Scientist: The binder covers a mostly beta-strand surface on a cytoplasmic protein from Candidatus Methanoperedenaceae, where hydrophobic side chains lie among charged ones.

The target is: MPVLKDIKQTIPELKPLLENDKVRLLDFKLQPGKKTAQHSHPDTAVYALNDQKLRFILPDDETKVVELKLGQAIWINAETHVVENIGKTEARGVVIELKK

The starting nanobody is: QVQLQESGGGLVQAGGSLRLSCAASGSIRSINVAGWYRQAPGKEREFVAGIASEGFTNYADSVKGRFTISRDNAKNTVYLQMNSLKPEDTAVYYCAVDLSRGIYILNPPGGQYDYWGQGTQVTVSS

Computed backbone of the complex, before any changes:
């Protein structure tokens, strides 16, 4: 595969920090009251950099509200979703996508 | 629509062991995350242990190495094996389950689980 095709477009809220053949590390920022576009992840770990409250919206409209404190982590199975910041401050985190 | 039934609590001497069970019944798809919390008199409820559908576990520092969480998916039952018990482990122990799929936190703040049990008392005498 050409390396240029591995420069994957991400949504604005996810900024690539590091990528190799095993992982992609991303900086997550989402302003209060905002939603991302619908996007897909492989299996993913997320580390919260502050207190935040997020709503994950799945394609079948099932939702899950997740409240995170600074230093908590979540696991996300490979899925497609929208993320909404339903908290009052910018949500910050580090996202680690696993490659296989 | 889902009920949680804890069992296995009781009185035990320091250094002893107990095994708590939490059986889920009702309209259950699959348990995404299950956890154990405890509350001692005059204290806030605190996280003890959590287990995800993928088998990942997490423990409060105060119980790590002494307690083991496990699950039996065929029985929709979650267990907490408590070894080397100390008087400070005395509390009402609650199980909780999250039936959402795909996204989980093993030690969420209270109130994020879909269902909670009514609790079982564990008393550790010195």
């Amino acid at each position: 595969m050409p390396v240029l095709k591995d420069i994957k477009q991400t949504i604005p809220e996810l900024k690539p920090l590091l990528e190799n053949d095993k992982v992609r590390l991303l900086d997550f920022k989402l302003q209060p009251g905002k939603k991302t576009a619908q996007h897909s992840h492989p299996d993913t770990a997320v580390y919260a950099l502050n207190d935040q409250k997020l709503r994950f919206i799945l394609p079948d409209d099932e939702t899950k509200v997740v409240e995170l404190k600074l230093g908590q982590a979540i696991w996300i199975n490979a899925e497609t979703h929208v993320v909404e910041n339903i908290g009052k401050t910018e949500a910050r985190g580090v996202v680690i996508e696993l490659k296989k | 629509q889902v009920q949680l039934q804890e069992s296995g609590g009781g009185l035990v001497q320091a250094g002893g062991s107990l095994r708590l069970s939490c059986a889920a019944s009702g309209s259950i798809r699959s348990i995404n995350v299950a956890g154990w919390y405890r509350q001692a008199p005059g204290k806030e409820r605190e996280f003890v242990a959590g287990i995800a559908s993928e088998g990942f576990t997490n423990y409060a520092d105060s119980v790590k190495g002494r307690f083991t969480i496990s699950r039996d998916n065929a029985k929709n039952t979650v267990y907490l094996q408590m070894n080397s018990l100390k008087p400070e482990d005395t509390a009402v122990y609650y199980c909780a389950v999250d039936l959402s799929r795909g996204i989980y936190i093993l030690n969420p703040p209270g109130g994020q689980y879909d269902y909670w049990g009514q609790g079982t008392q564990v008393t550790v005498s010195s």

Colleague: All structures and binding outcomes here are computed, not measured. CDR3 makes most of the initial contacts, running along the target's strand from Q72 to I76 and reaching K64 and D60. Each step is compared with the template, the best design so far.

Scientist: Is R29S, in CDR1, harmful or helpful to the complex?

Colleague: Harmful, by prediction. The arginine only grazes the target's E62, but its charge may still attract that acid. The serine variant has no reliable pose, so its contacts are unknown.

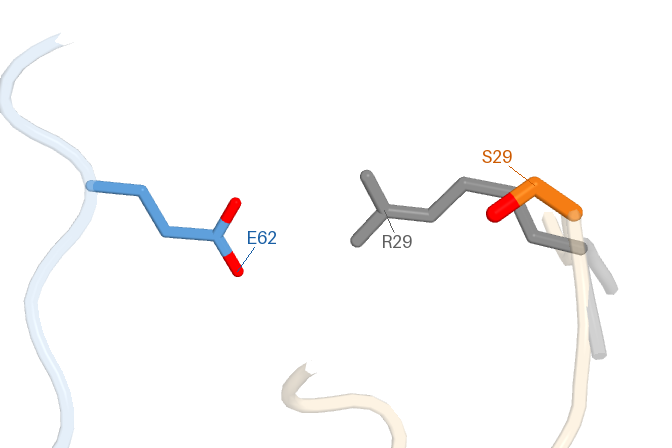
R29S near the target's E62, with old side chains gray, new ones orange and target residues blue in all close-ups. Each close-up shows one of several predicted models, with close polar atoms joined by dashes; the description keeps to bonds found in a majority of the models.

Scientist: Does the CDR3 variant N107Y/Q112Y hold on more tightly?

Colleague: Seemingly not; its predicted grip loosens. N107 has a backbone hydrogen bond with the target's Q72, and Q112 bonds to the backbone of E67. Two bulky rings may disrupt this, but the pose is uncertain and neither can be blamed alone.

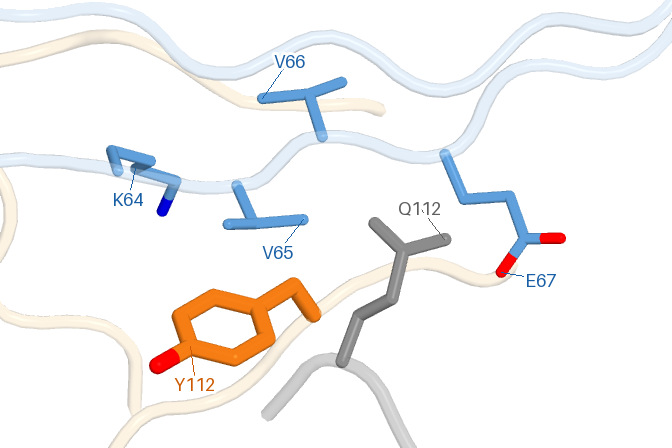
Q112Y with the target's K64, V65, V66 and E67.

Scientist: Would P109A make the binder better?

Colleague: Probably not; it looks worse in the prediction, with no settled pose. This CDR3 proline rests against the target's K69, and alanine may lose both that contact and the ring's stiffness.

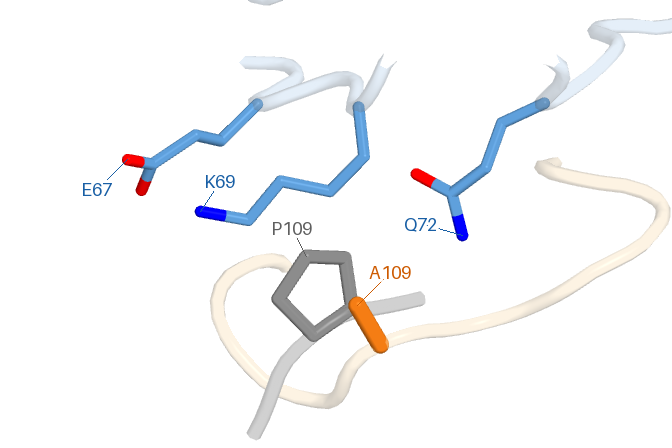
P109A with the target's E67, K69 and Q72.

Scientist: Would F56D/G102Q bind weaker than the template, or stronger?

Colleague: Weaker, the prediction suggests. The binder's F56, in CDR2, lies against the target's W75, while G102 in CDR3 bonds backbone to backbone with N77. Aspartate may suit the tryptophan poorly, or glutamine may crowd the loop; the doubtful pose cannot say.

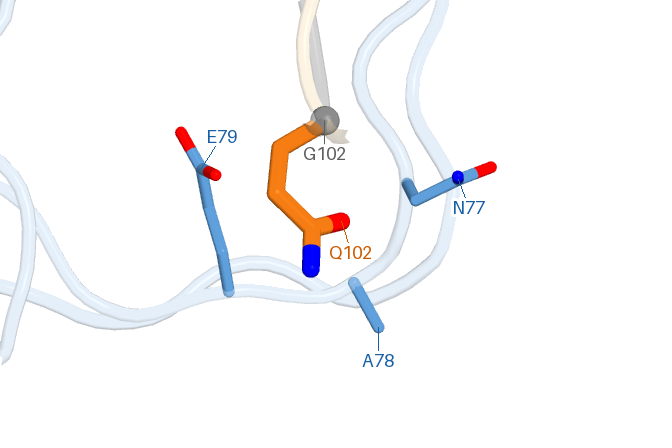
G102Q with the target's N77, A78 and E79.

Scientist: Does N107K hurt binding?

Colleague: Yes, it is predicted to, and the placement becomes unclear. Lysine could in principle keep the backbone bond with the target's Q72, so perhaps compact asparagine helps shape the loop.

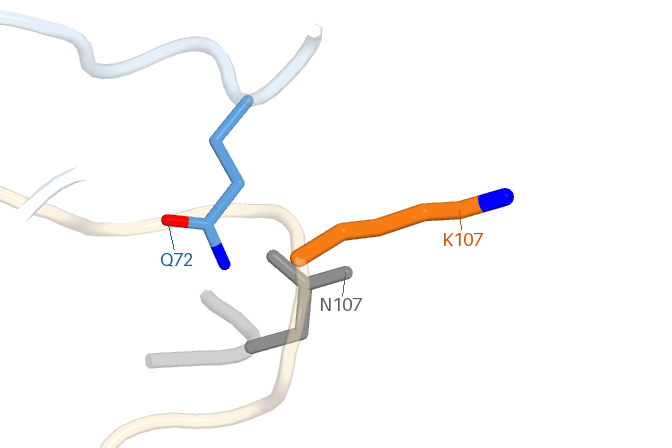
N107K beside the target's Q72.

Scientist: Is F56T/Y104Q harmful or helpful?

Colleague: Harmful, as modelled. Both original rings touch the target's W75, and Y104 in CDR3 also pairs with its backbone. No trustworthy pose emerges, but two smaller polar side chains plausibly cover the tryptophan less well.

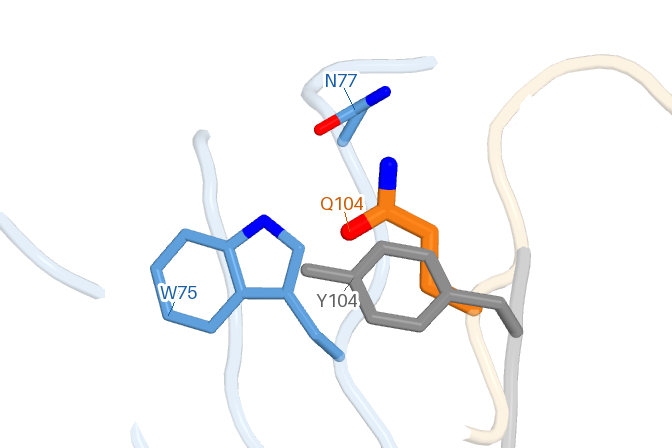
Y104Q with the target's W75 and N77.

Scientist: Does the D98I variant hold on more tightly?

Colleague: Seemingly not; the computed grip loosens and the pose is unresolved. D98 in CDR3 forms a salt bridge with the target's K64, which uncharged isoleucine cannot do.

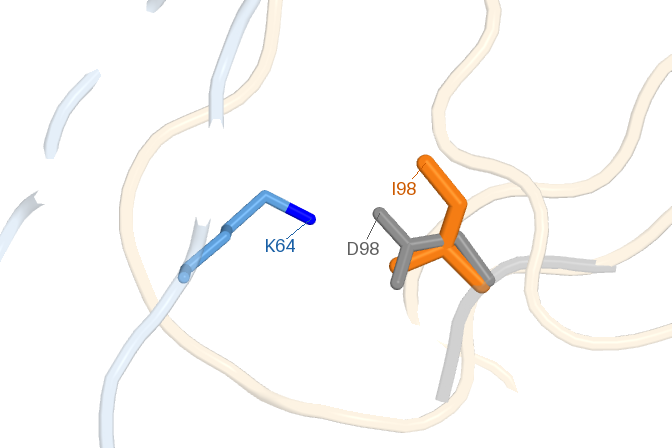
D98I laid onto the earlier design's pose, beside the target's K64.

Scientist: Would E54W, in CDR2, improve the binder?

Colleague: Probably not; it is predicted to be worse, without a dependable pose. The glutamate only brushes the target's N77, a polar loop residue that may be a poor neighbour for a large ring.

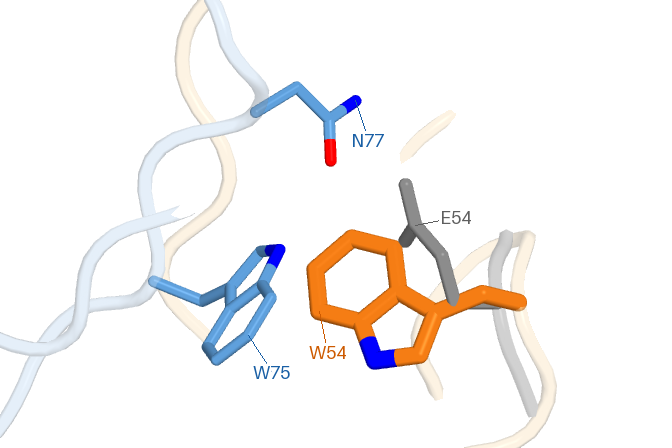
E54W laid onto the earlier design's pose, with the target's W75 and N77.

Scientist: Would S100N/P108Q, both in CDR3, bind weaker or stronger?

Colleague: Weaker is the expectation. S100 sits against the target's K64, and P108 hardly reaches Q72. Losing proline might slacken the loop, but the variant cannot be placed reliably, and the two effects cannot be separated.

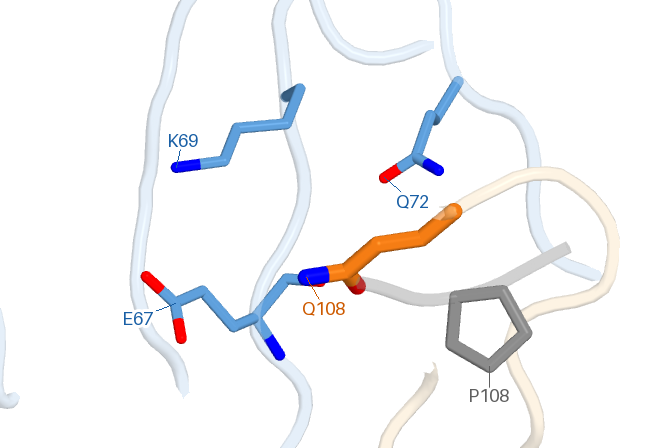
P108Q laid onto the earlier design's pose, with the target's E67, K69 and Q72.

Scientist: Does G102S hurt binding?

Colleague: Yes, in the prediction, and the pose is doubtful. Even a small side chain seems unwelcome beside the target's N77, perhaps because the loop needs a bend that glycine makes most easily.

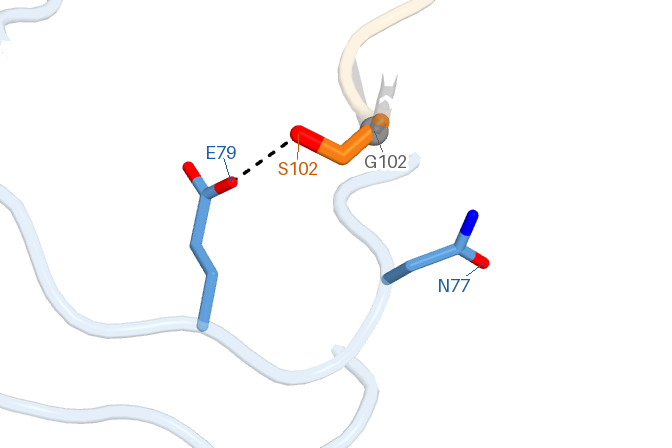
G102S with the target's N77 and E79.

Scientist: Is S100V harmful or helpful?

Colleague: Harmful, computationally, with no clear pose. Valine puts a branched, nonpolar group where serine meets the target's K64, which may fit poorly in this charged area.

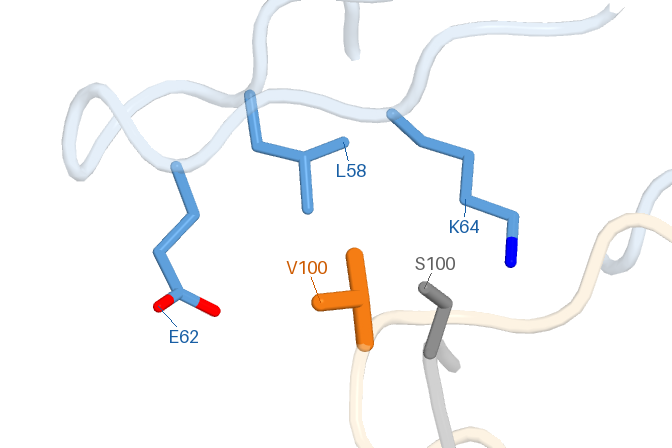
S100V with the target's L58, E62 and K64.

Scientist: Does S100R/Y104I hold on more tightly?

Colleague: Seemingly yes, by prediction, and it becomes the template. R100 still lies against the target's K64, while I104 keeps both the backbone pairing and the side-chain contact with W75, so no ring is needed there. Nearby, the binder's I103 gains V66 and P109 gains Q72, though I105 loses L68. The loop may sit better overall, but neither replacement earns the credit alone.

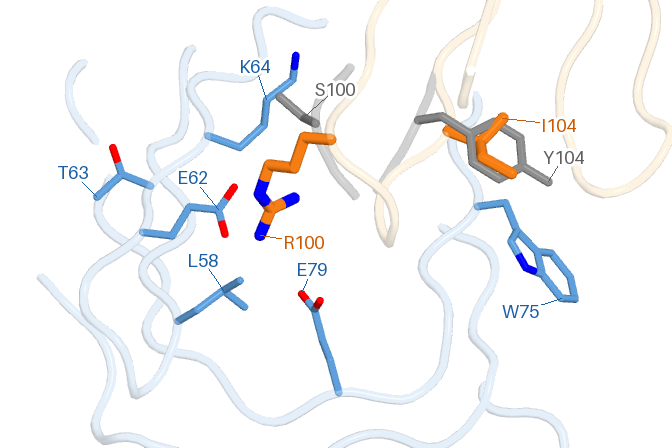
S100R/Y104I with the target's L58, E62, T63, K64, W75 and E79.

Scientist: Would I103V, in CDR3, make the binder better?

Colleague: Probably, yes; the predicted gain makes this the new template. Isoleucine touches the target's F56, K64, V66 and I76. Valine keeps the three hydrophobic partners, adds I74 and makes a backbone hydrogen bond with K64.

The binder's G102 loses its bond with N77, but R29 now forms a salt bridge with E62, E54 meets N77 and R101 reaches L58. A slightly smaller side chain may let the loop settle more snugly.

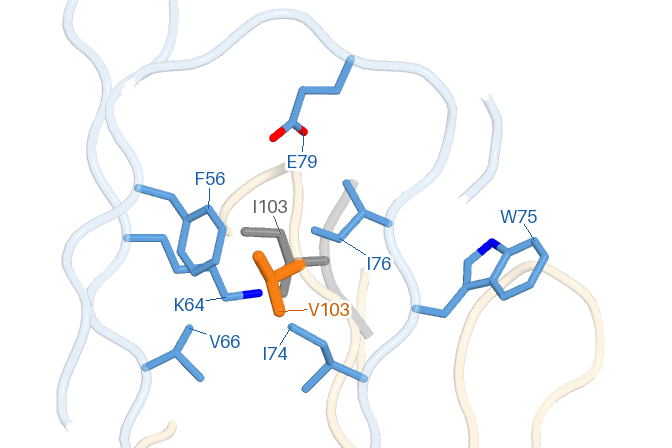
I103V among the target's F56, K64, V66, I74, W75, I76 and E79.

Scientist: Would G102R bind weaker or stronger than that template?

Colleague: Far weaker, the prediction says, with no credible pose. Glycine now only skims the target's W75 and E79, yet arginine fails despite the nearby acid. As with serine, backbone shape or lack of room may be the reason.

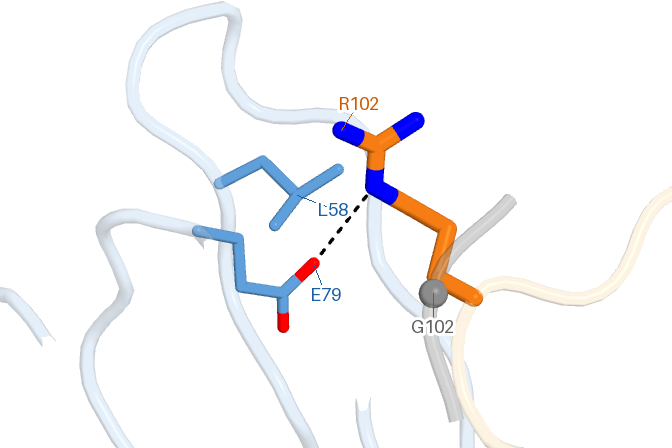
G102R with the target's L58 and E79.

Scientist: Does F56M/L106F hurt binding?

Colleague: No, it is predicted to help, and the template takes both replacements. Methionine, flexible and hydrophobic, keeps the contact with the target's W75. In CDR3, L106 scarcely meets Q72, whereas F106 makes a backbone hydrogen bond with it, and N107 recovers its own. That suggests better loop placement, though either replacement could be responsible.

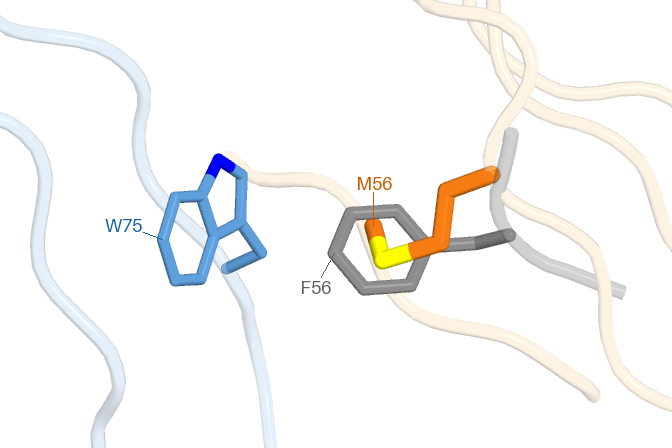
F56M beside the target's W75.

Scientist: Is R101K, in CDR3, harmful or helpful?

Colleague: Harmful, according to the prediction. Both side chains touch the target's L58 and form salt bridges with D60 and E62, so the contacts do not explain it. Arginine's broader charged group might span the acids better.

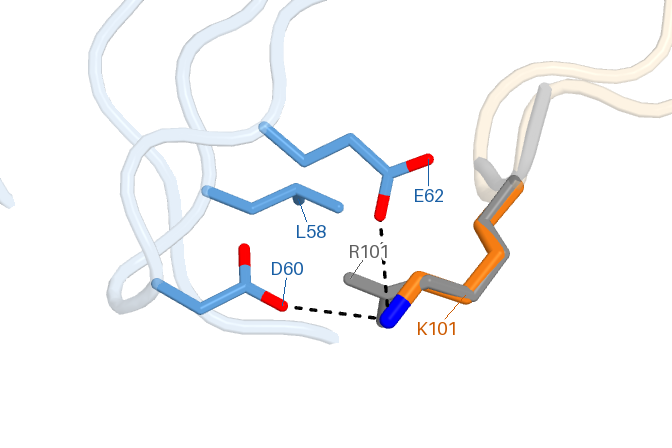
R101K with the target's L58, D60 and E62.

Scientist: Does the CDR1 variant R29E/N32G hold on more tightly?

Colleague: Seemingly not; its modelled grip loosens greatly, leaving the pose undetermined. Glutamate swaps the salt bridge with the target's E62 for likely repulsion. N32 has only a marginal contact with K64, but glycine could also unsettle the loop.

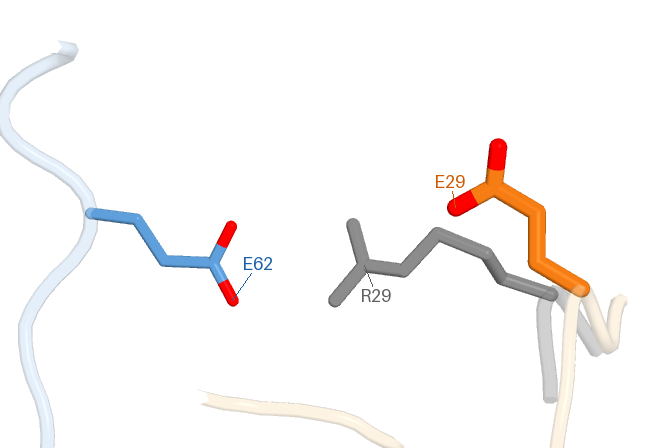
R29E laid onto the earlier design's pose, beside the target's E62.

Scientist: Would I104A make the binder better?

Colleague: Probably not; it is predicted to be far worse. Alanine keeps the backbone pairing with the target's W75 but loses the side-chain contact. The binder's E54 also loses a hydrogen bond to N77, and P109 leaves E67 and L68, although I105 gains V66. Backbone pairing alone appears insufficient.

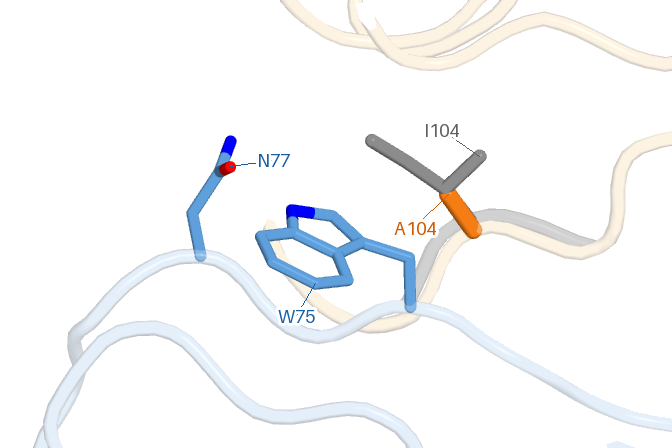
I104A with the target's W75 and N77.

Scientist: Which design comes out best overall?

Colleague: The one carrying F56M/S100R/I103V/Y104I/L106F. It is predicted to bind far better than the start, with a confidently modelled interface.

Its sequence is: QVQLQESGGGLVQAGGSLRLSCAASGSIRSINVAGWYRQAPGKEREFVAGIASEGMTNYADSVKGRFTISRDNAKNTVYLQMNSLKPEDTAVYYCAVDLRRGVIIFNPPGGQYDYWGQGTQVTVSS

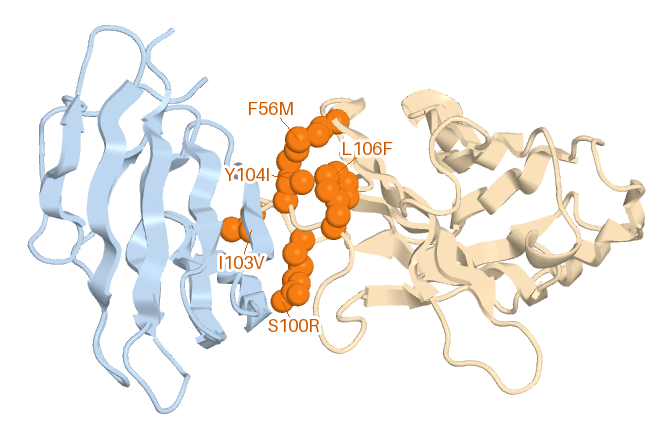
The final complex, with the target pale blue, the binder pale orange and side chains that differ from the start as orange spheres.

Scientist: So what does this target want from a binder?

Colleague: The predictions favor a CDR3 that pairs with the target's backbone at W75 and covers the hydrophobic patch beside it. That means compact valine at binder position 103 against the target's F56, V66, I74 and I76, and isoleucine at 105 against L68 and I74. W75 is best served by substantial hydrophobic side chains at 56 and 104.

Around that core, they favor complementary charges: D98 for the target's K64, R101 for D60 and E62, and R29 for E62. The binder's E54 bonds with N77, R100 with K64, and F106 and N107 with Q72, though R100 and F106 are never tested alone. G102 and P109 are worth keeping, probably for loop shape.

They disfavor any tested side chain at 102, small or polar residues against W75, tryptophan at 54, long or bulky residues at 107, and removing or reversing the paired charges.